# Reading a Nanobody Interface on a DUF2513 Domain

## The starting design and how it sits

The target is a DUF2513 domain-containing protein from Bradyrhizobium, and the binder is a nanobody. The structures here are computer models, and every binding outcome is a prediction computed from them, not a laboratory measurement.

Target sequence: MKRNLDLIRRMMQALEQNSDLNGRSSHSCYASELFELPDHSDDELAYNLMQILDEGWLEGEYVEVSGNFIVKRLTADGHDFIDSTKDPDRWEKAKSMAKTASGESLRFVLEAAKGLARAELAKWMGGMLP

Starting nanobody: EVQLVESGGGLVQAGGSLRLSCAASGFTISDKIVYWYRQAPGKEREWVAAITKSGETGYADSVKGRFTISRDNSKNTVYLQMNSLKPEDTAVYYCNVILRHDDGPPERYWGQGTQVTVSS

This is the structural model for those sequences.
Amino acid sequence: MKRNLDLIRRMMQALEQNSDLNGRSSHSCYASELFELPDHSDDELAYNLMQILDEGWLEGEYVEVSGNFIVKRLTADGHDFIDSTKDPDRWEKAKSMAKTASGESLRFVLEAAKGLARAELAKWMGGMLP
Amino acid sequence: EVQLVESGGGLVQAGGSLRLSCAASGFTISDKIVYWYRQAPGKEREWVAAITKSGETGYADSVKGRFTISRDNSKNTVYLQMNSLKPEDTAVYYCNVILRHDDGPPERYWGQGTQVTVSS
Repeated sequence: MKRNLDLIRRMMQALEQNSDLNGRSSHSCYASELFELPDHSDDELAYNLMQILDEGWLEGEYVEVSGNFIVKRLTADGHDFIDSTKDPDRWEKAKSMAKTASGESLRFVLEAAKGLARAELAKWMGGMLP
Repeated sequence: EVQLVESGGGLVQAGGSLRLSCAASGFTISDKIVYWYRQAPGKEREWVAAITKSGETGYADSVKGRFTISRDNSKNTVYLQMNSLKPEDTAVYYCNVILRHDDGPPERYWGQGTQVTVSS
């Protein structure tokens, strides 16, 4: 198993708590240096961090020749993902919806979580929208 | 010169125990991220266990509850205590560390490995 959706969620939450990732400087690191998640290898963390970079949720890059990362900050889209997946029930629904539609596609899980968050907002604002 | 030397491997019957050592030289192990990996014949190298800079530990599902990683800073050594060994644990075991040199990027270092063979 290479992609780990629950791990990606945990990694995003950990990135939000890292005050050094404030956009003022770049940080060169291995993935395991960025996360204190000892139940996951550096290889698994690195692979899932590449998924996070591919989605544009973290400003940074993978340095292929050395196998490390250069990272700066979470993006606005990255914060929106964290907020939309903070609720465990919403997260589980998003994963289930994506699995039904396309198996375990990362893209579908993430879009489902965003969609569920938007749907909840729409319900709250149903009679009050401008 | 940075070196990692694994030792403590050997032949053991299923259900037995071994303790592997990873002795570091040329640097201090005390605040480093250290991994144990293993590679069985004809298979890719797989992660086994980790000890973080803060000393927290983690394990692959296949060894959780049977293996214990630890660090002895006074001996500049990391250990892997392997209990309840199975034939599936047969592999060459490697330790690995991530180091930073001055202002350069971090680098990963490997030992030469130690053979563990578990007979049924």

Residues are numbered sequentially along each chain. The nanobody covers a patch running from the target's strand residues S28 and C29, through Y30, S32 and E33, to the loop from F35 to S41 and on to D42.

CDR3 lies at the strand end. Its I98 packs against target Y30 and E33, P106 covers S28, C29 and Y30, R100 hydrogen-bonds to the backbone of S28 and forms a salt bridge with E33, and R108 forms one with D42. From CDR1, I33 packs on S32 and E33, while Y35 hydrogen-bonds to S32 and packs on D42. CDR2 faces the loop: T52 and S54 both hydrogen-bond to target E36, T52 also touches P38, and E56 sits near E36, both negatively charged. Framework residue W47 rests on H40 and S41.

Each trial below alters the reference, meaning the best design so far.

## CDR3 against the strand

**Trial 1.** Does I98→L + P106→F improve complementarity at the interface with the target?

Prediction: No, binding worsens, and by a large margin. The reference stays as it is. I98 packs on target Y30 and E33, and P106 on S28, C29 and Y30. With both changed, the model no longer settles on a trustworthy pose, so the new contacts cannot be read. Phenylalanine is much bulkier than proline and may not fit against the strand, but the trial cannot separate the two changes.

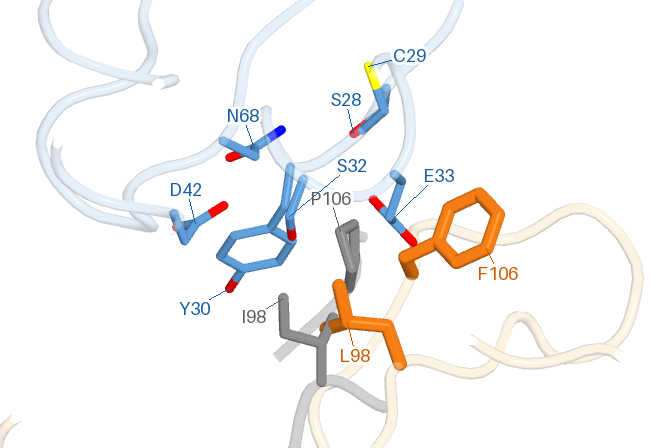
Close-up of P106→F and I98→L near target residues S28, C29, Y30 and E33, with the old side chains gray, the new ones orange and the target blue. These views use one predicted model apiece and draw its polar contacts as dashes; the text counts only contacts that most of the models share.

## CDR1 at S32, CDR2 at the loop

**Trial 2.** Good or bad for binding: Y35→Q + G58→L?

Prediction: Bad, by a wide margin, so the reference is kept. Y35 gives a hydrogen bond to target S32 and packing on D42. G58, in CDR2, makes only slight contact with P38 and D39. The variant yields no reliable pose. Glutamine is polar but lacks tyrosine's aromatic ring, and leucine adds bulk where there was none. Either could be responsible.

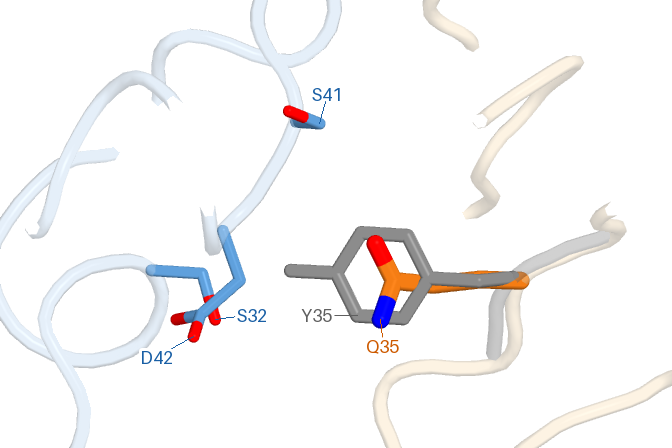
Close-up of Y35→Q, laid onto the earlier design's pose, with target residues S32, S41 and D42.

**Trial 3.** Classify the T52→L variant as affinity-enhancing, affinity-reducing, or neutral toward the target.

Prediction: Affinity-enhancing, plainly so, and L52 joins the reference. Threonine's hydrogen bond to target E36 disappears, yet leucine still packs on E36 and P38. Elsewhere, the binder's K64 gains a salt bridge with D39. A likely reason is that leucine's larger nonpolar side chain suits P38 well enough to outweigh the lost hydrogen bond.

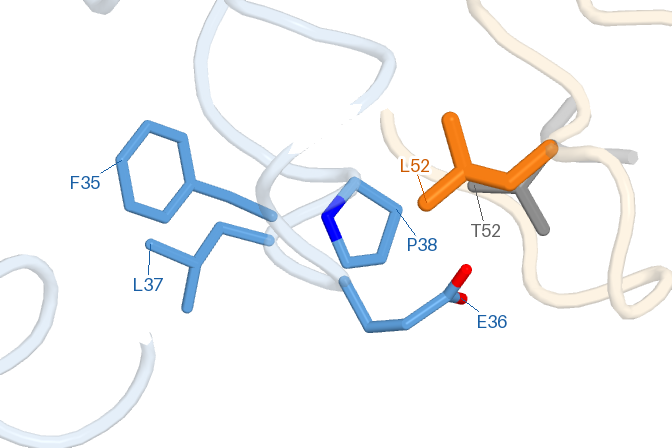
Close-up of T52→L with target residues F35, E36, L37 and P38.

## CDR1 and CDR3 around S32 and E33

**Trial 4.** Does Y35→S + R100→I improve complementarity at the interface with the target?

Prediction: No, binding worsens severely, and neither change is carried forward. In the reference, Y35 hydrogen-bonds to target S32, while R100 bonds to the backbone of S28 and pairs with the negative charge of E33. The variant has no dependable pose. Isoleucine can offer neither a charge nor a side-chain hydrogen bond, which probably hurts beside E33, but the loss of tyrosine is mixed into the same result.

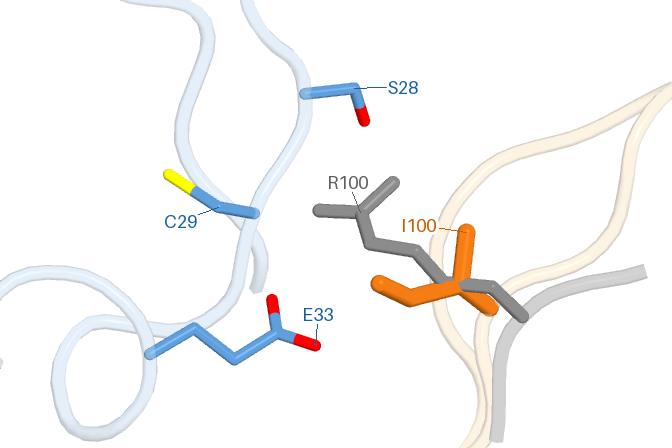
Close-up of R100→I with target residues S28, C29 and E33.

## CDR2 along the E36 to D39 loop

**Trial 5.** Good or bad for binding: G58→M?

Prediction: Bad, and strongly so; the reference keeps G58. Here the change stands alone. Glycine has no side chain and only grazes target P38 and D39. With methionine, the modelled complex loses its definite arrangement. The simplest inference is that this close spot has no room for a long side chain.

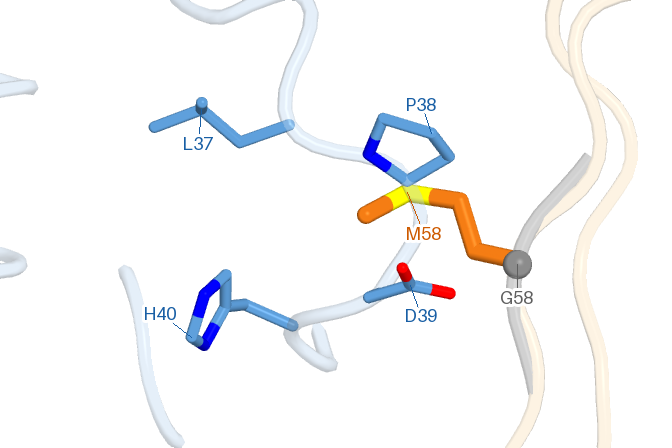
Close-up of G58→M, laid onto the earlier design's pose, with target residues L37, P38, D39 and H40.

**Trial 6.** Classify the A50→S + E56→G variant as affinity-enhancing, affinity-reducing, or neutral toward the target.

Prediction: Affinity-enhancing, by a clear step, and both changes enter the reference. At position 50, serine makes the same light contact with target P38 that alanine did. At position 56, a glutamate held near the like-charged E36 gives way to a glycine that lightly touches E36 and P38. Relief of that repulsion is a plausible cause, though the share owed to S50 is not isolated.

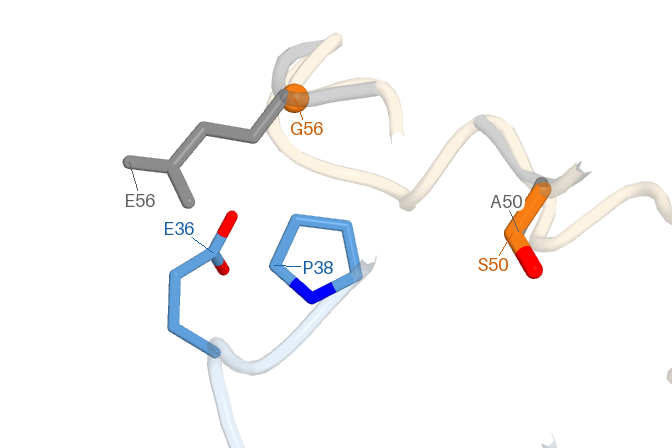
Close-up of E56→G and A50→S with target residues E36 and P38.

**Trial 7.** Does L52→A improve complementarity at the interface with the target?

Prediction: No, binding worsens plainly, though less drastically than in the trials that lose their pose. L52 remains in the reference. Alanine still meets target E36 and P38, but with a smaller nonpolar surface, which may explain the drop. The surroundings shift too: S50 gains packing and a hydrogen bond to the backbone of P38, and I33 moves its packing from E33 to S32. Meanwhile K53 loses a salt bridge with E33, and Y59 loses a hydrogen bond from its backbone to D39.

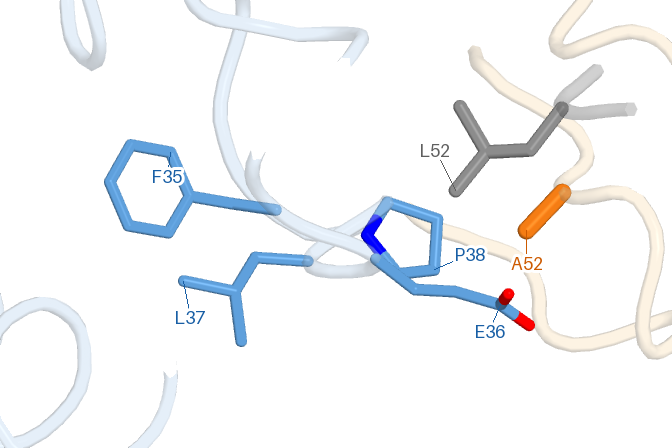
Close-up of L52→A with target residues F35, E36, L37 and P38.

## CDR2 and CDR3 changed together

**Trial 8.** Good or bad for binding: G58→W + R100→Y?

Prediction: Bad, with a large loss, and the reference is unchanged. G58 lightly touches target P38 and D39; R100 holds the S28 backbone and the charge of E33. No convincing pose survives the pair of changes. Tryptophan brings great bulk to position 58, and tyrosine cannot replace arginine's positive charge, but the result does not say which matters more.

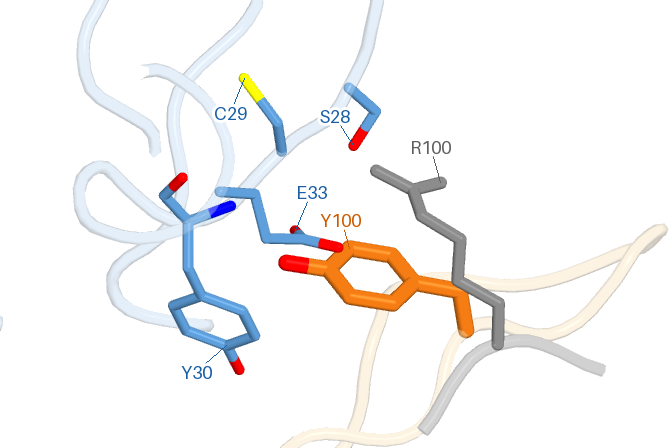
Close-up of R100→Y, laid onto the earlier design's pose, with target residues S28, C29, Y30 and E33.

## CDR2 facing E36, P38 and D39

**Trial 9.** Classify the S54→L variant as affinity-enhancing, affinity-reducing, or neutral toward the target.

Prediction: Affinity-reducing, heavily, so S54 stays. Serine hydrogen-bonds to target E36. Leucine is nonpolar and cannot, and the model finds no well-defined pose for it. Losing a polar partner for a charged residue is the likely problem, and leucine's extra size may add to it.

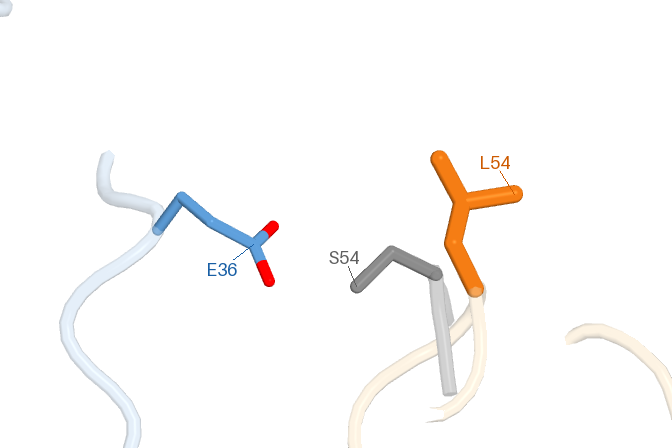
Close-up of S54→L, laid onto the earlier design's pose, with target residue E36.

**Trial 10.** Does L52→F + K53→E improve complementarity at the interface with the target?

Prediction: No, binding is about unchanged, and the reference stays. Phenylalanine keeps the packing on target E36 and P38. K53's salt bridge with E33 is gone, E53 has no lasting contact of its own, and Y59's backbone hydrogen bond to D39 is lost. The contacts do not explain why these losses cost so little; phenylalanine may compensate, but that is untested.

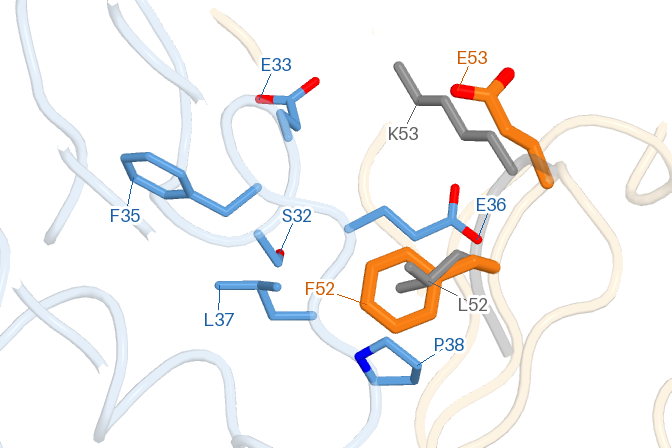
Close-up of L52→F and K53→E with target residues S32, E33, F35, E36, L37 and P38.

**Trial 11.** Good or bad for binding: G58→F?

Prediction: Bad, again by a large margin, and the reference keeps its glycine. A side chain that barely exists beside target P38 and D39 becomes a broad aromatic ring, and no firm pose results. Bulk is the likely obstacle, as with methionine.

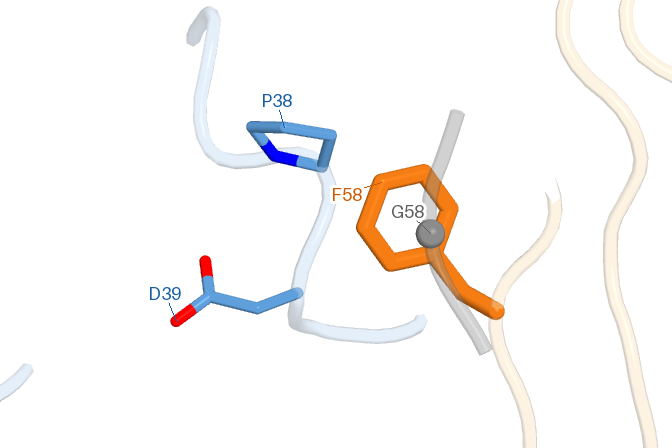
Close-up of G58→F with target residues P38 and D39.

**Trial 12.** Classify the G58→R variant as affinity-enhancing, affinity-reducing, or neutral toward the target.

Prediction: Affinity-reducing, to a large degree, and nothing is carried forward. Arginine's positive charge might look attractive near target E36 and D39, yet the modelled pose is not dependable. Its size appears to count for more than its charge.

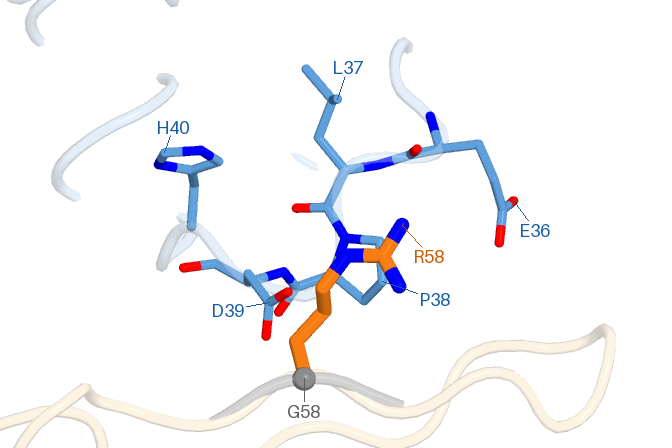
Close-up of G58→R, laid onto the earlier design's pose, with target residues E36, L37, P38, D39 and H40.

**Trial 13.** Does S54→V + G56→M improve complementarity at the interface with the target?

Prediction: No, binding worsens greatly, leaving the reference as before. S54 hydrogen-bonds to target E36, and G56 lightly touches E36 and P38. The variant gives no pose worth interpreting. Valine, like leucine in trial 9, cannot supply the hydrogen bond; methionine's added length may also interfere, and the two effects remain tangled.

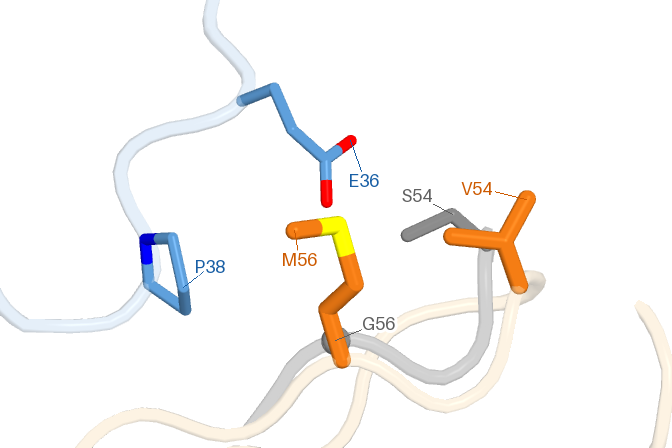
Close-up of G56→M and S54→V, laid onto the earlier design's pose, with target residues E36 and P38.

## CDR1 and its neighbors

**Trial 14.** Good or bad for binding: Y35→R + Y59→W?

Prediction: Bad, by a wide margin; both tyrosines stay in the reference. Y35 hydrogen-bonds to target S32, while Y59 bonds to D39 through its backbone. The model cannot place the variant confidently. Arginine lacks the aromatic ring of Y35, a plausible cause, but the tryptophan at 59 could contribute.

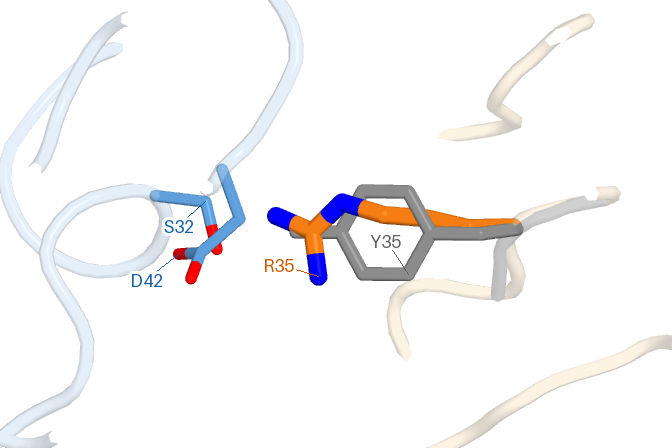
Close-up of Y35→R, laid onto the earlier design's pose, with target residues S32 and D42.

**Trial 15.** Classify the I33→S + R100→Q variant as affinity-enhancing, affinity-reducing, or neutral toward the target.

Prediction: Neutral, or close to it, so the reference does not move. Q100 keeps the hydrogen bond to the backbone of target S28 and swaps the salt bridge with E33 for a hydrogen bond. S33 loses isoleucine's packing on E33, and K53 loses its salt bridge there, while Y35 gains packing on S32. Glutamine's polarity probably preserves much of arginine's role.

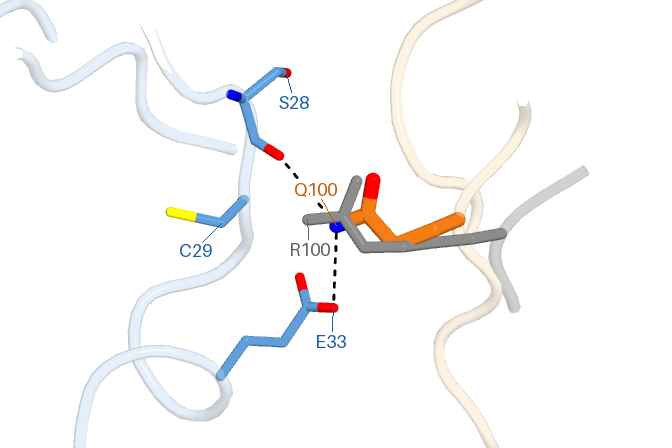
Close-up of R100→Q with target residues S28, C29 and E33.

**Trial 16.** Does I33→S + P105→R improve complementarity at the interface with the target?

Prediction: Yes, binding improves plainly, and both changes enter the reference. I33's packing on target E33 and K53's salt bridge with E33 disappear, and R105 replaces proline's faint touch on S28 with no stable contact. In return, Y35 packs on S32 and P106 reaches N68. Serine may suit this polar, charged neighborhood better than isoleucine, but the contacts do not show what R105 adds.

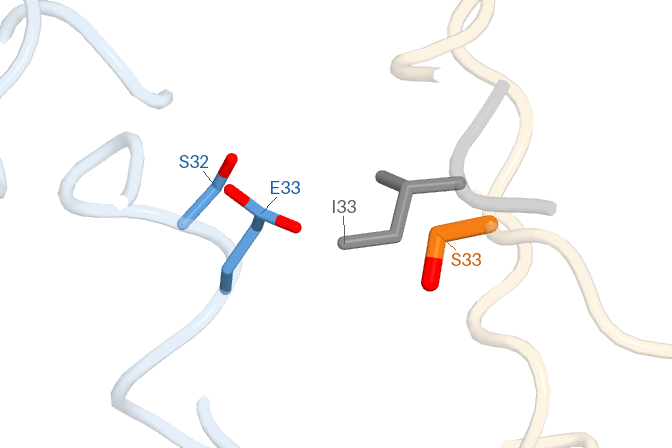
Close-up of I33→S with target residues S32 and E33.

## The whole interface

The overall best is the design from trial 16, predicted to bind far better than the start. It carries I33→S, A50→S, T52→L, E56→G and P105→R, and its modelled pose is confident.

Final nanobody: EVQLVESGGGLVQAGGSLRLSCAASGFTISDKSVYWYRQAPGKEREWVASILKSGGTGYADSVKGRFTISRDNSKNTVYLQMNSLKPEDTAVYYCNVILRHDDGRPERYWGQGTQVTVSS

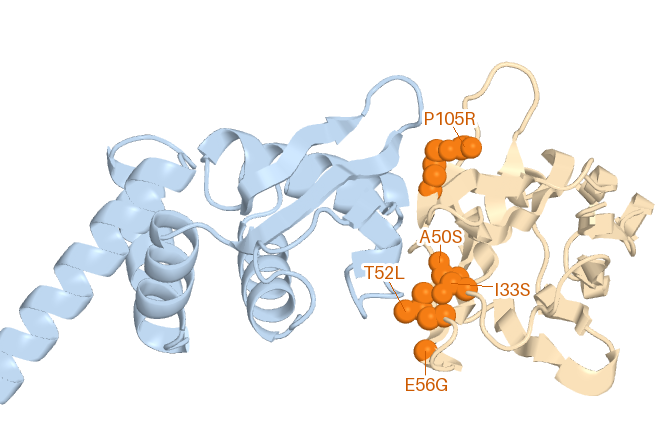
The whole final complex, with the target pale blue, the binder pale orange, and the side chains that differ from the start shown as orange spheres.

## What this target wants from a binder

The predictions favor a CDR2 that lies close to the target's E36 to D39 loop. Position 58 calls for glycine: methionine, phenylalanine and arginine each fail alone, and leucine and tryptophan fail in company. Position 52 wants a sizeable nonpolar side chain against E36 and P38. Leucine beats both threonine and alanine, and phenylalanine holds level alongside K53→E. Position 54 should stay a small polar serine that can hydrogen-bond to E36. Near that same glutamate, a negative charge at 56 is best avoided, though glycine's benefit there came together with S50.

In CDR1, tyrosine at 35 looks valuable for its contact with S32. Glutamine, serine and arginine all fail there, but always with a second change. Serine at 33 is tolerated and may help. The K53 salt bridge with E33 seems dispensable, since designs without it hold level or improve.

In CDR3, position 100 wants a polar side chain that reaches both the S28 backbone and E33. Arginine does this, and glutamine appears acceptable; isoleucine and tyrosine appear in failed pairs. I98 and P106 are sensibly kept against Y30 and the strand, although their changes were only tried together. W47, packing on D39, H40 and S41, and R108, paired with D42, also carry the final interface, but no trial tests them.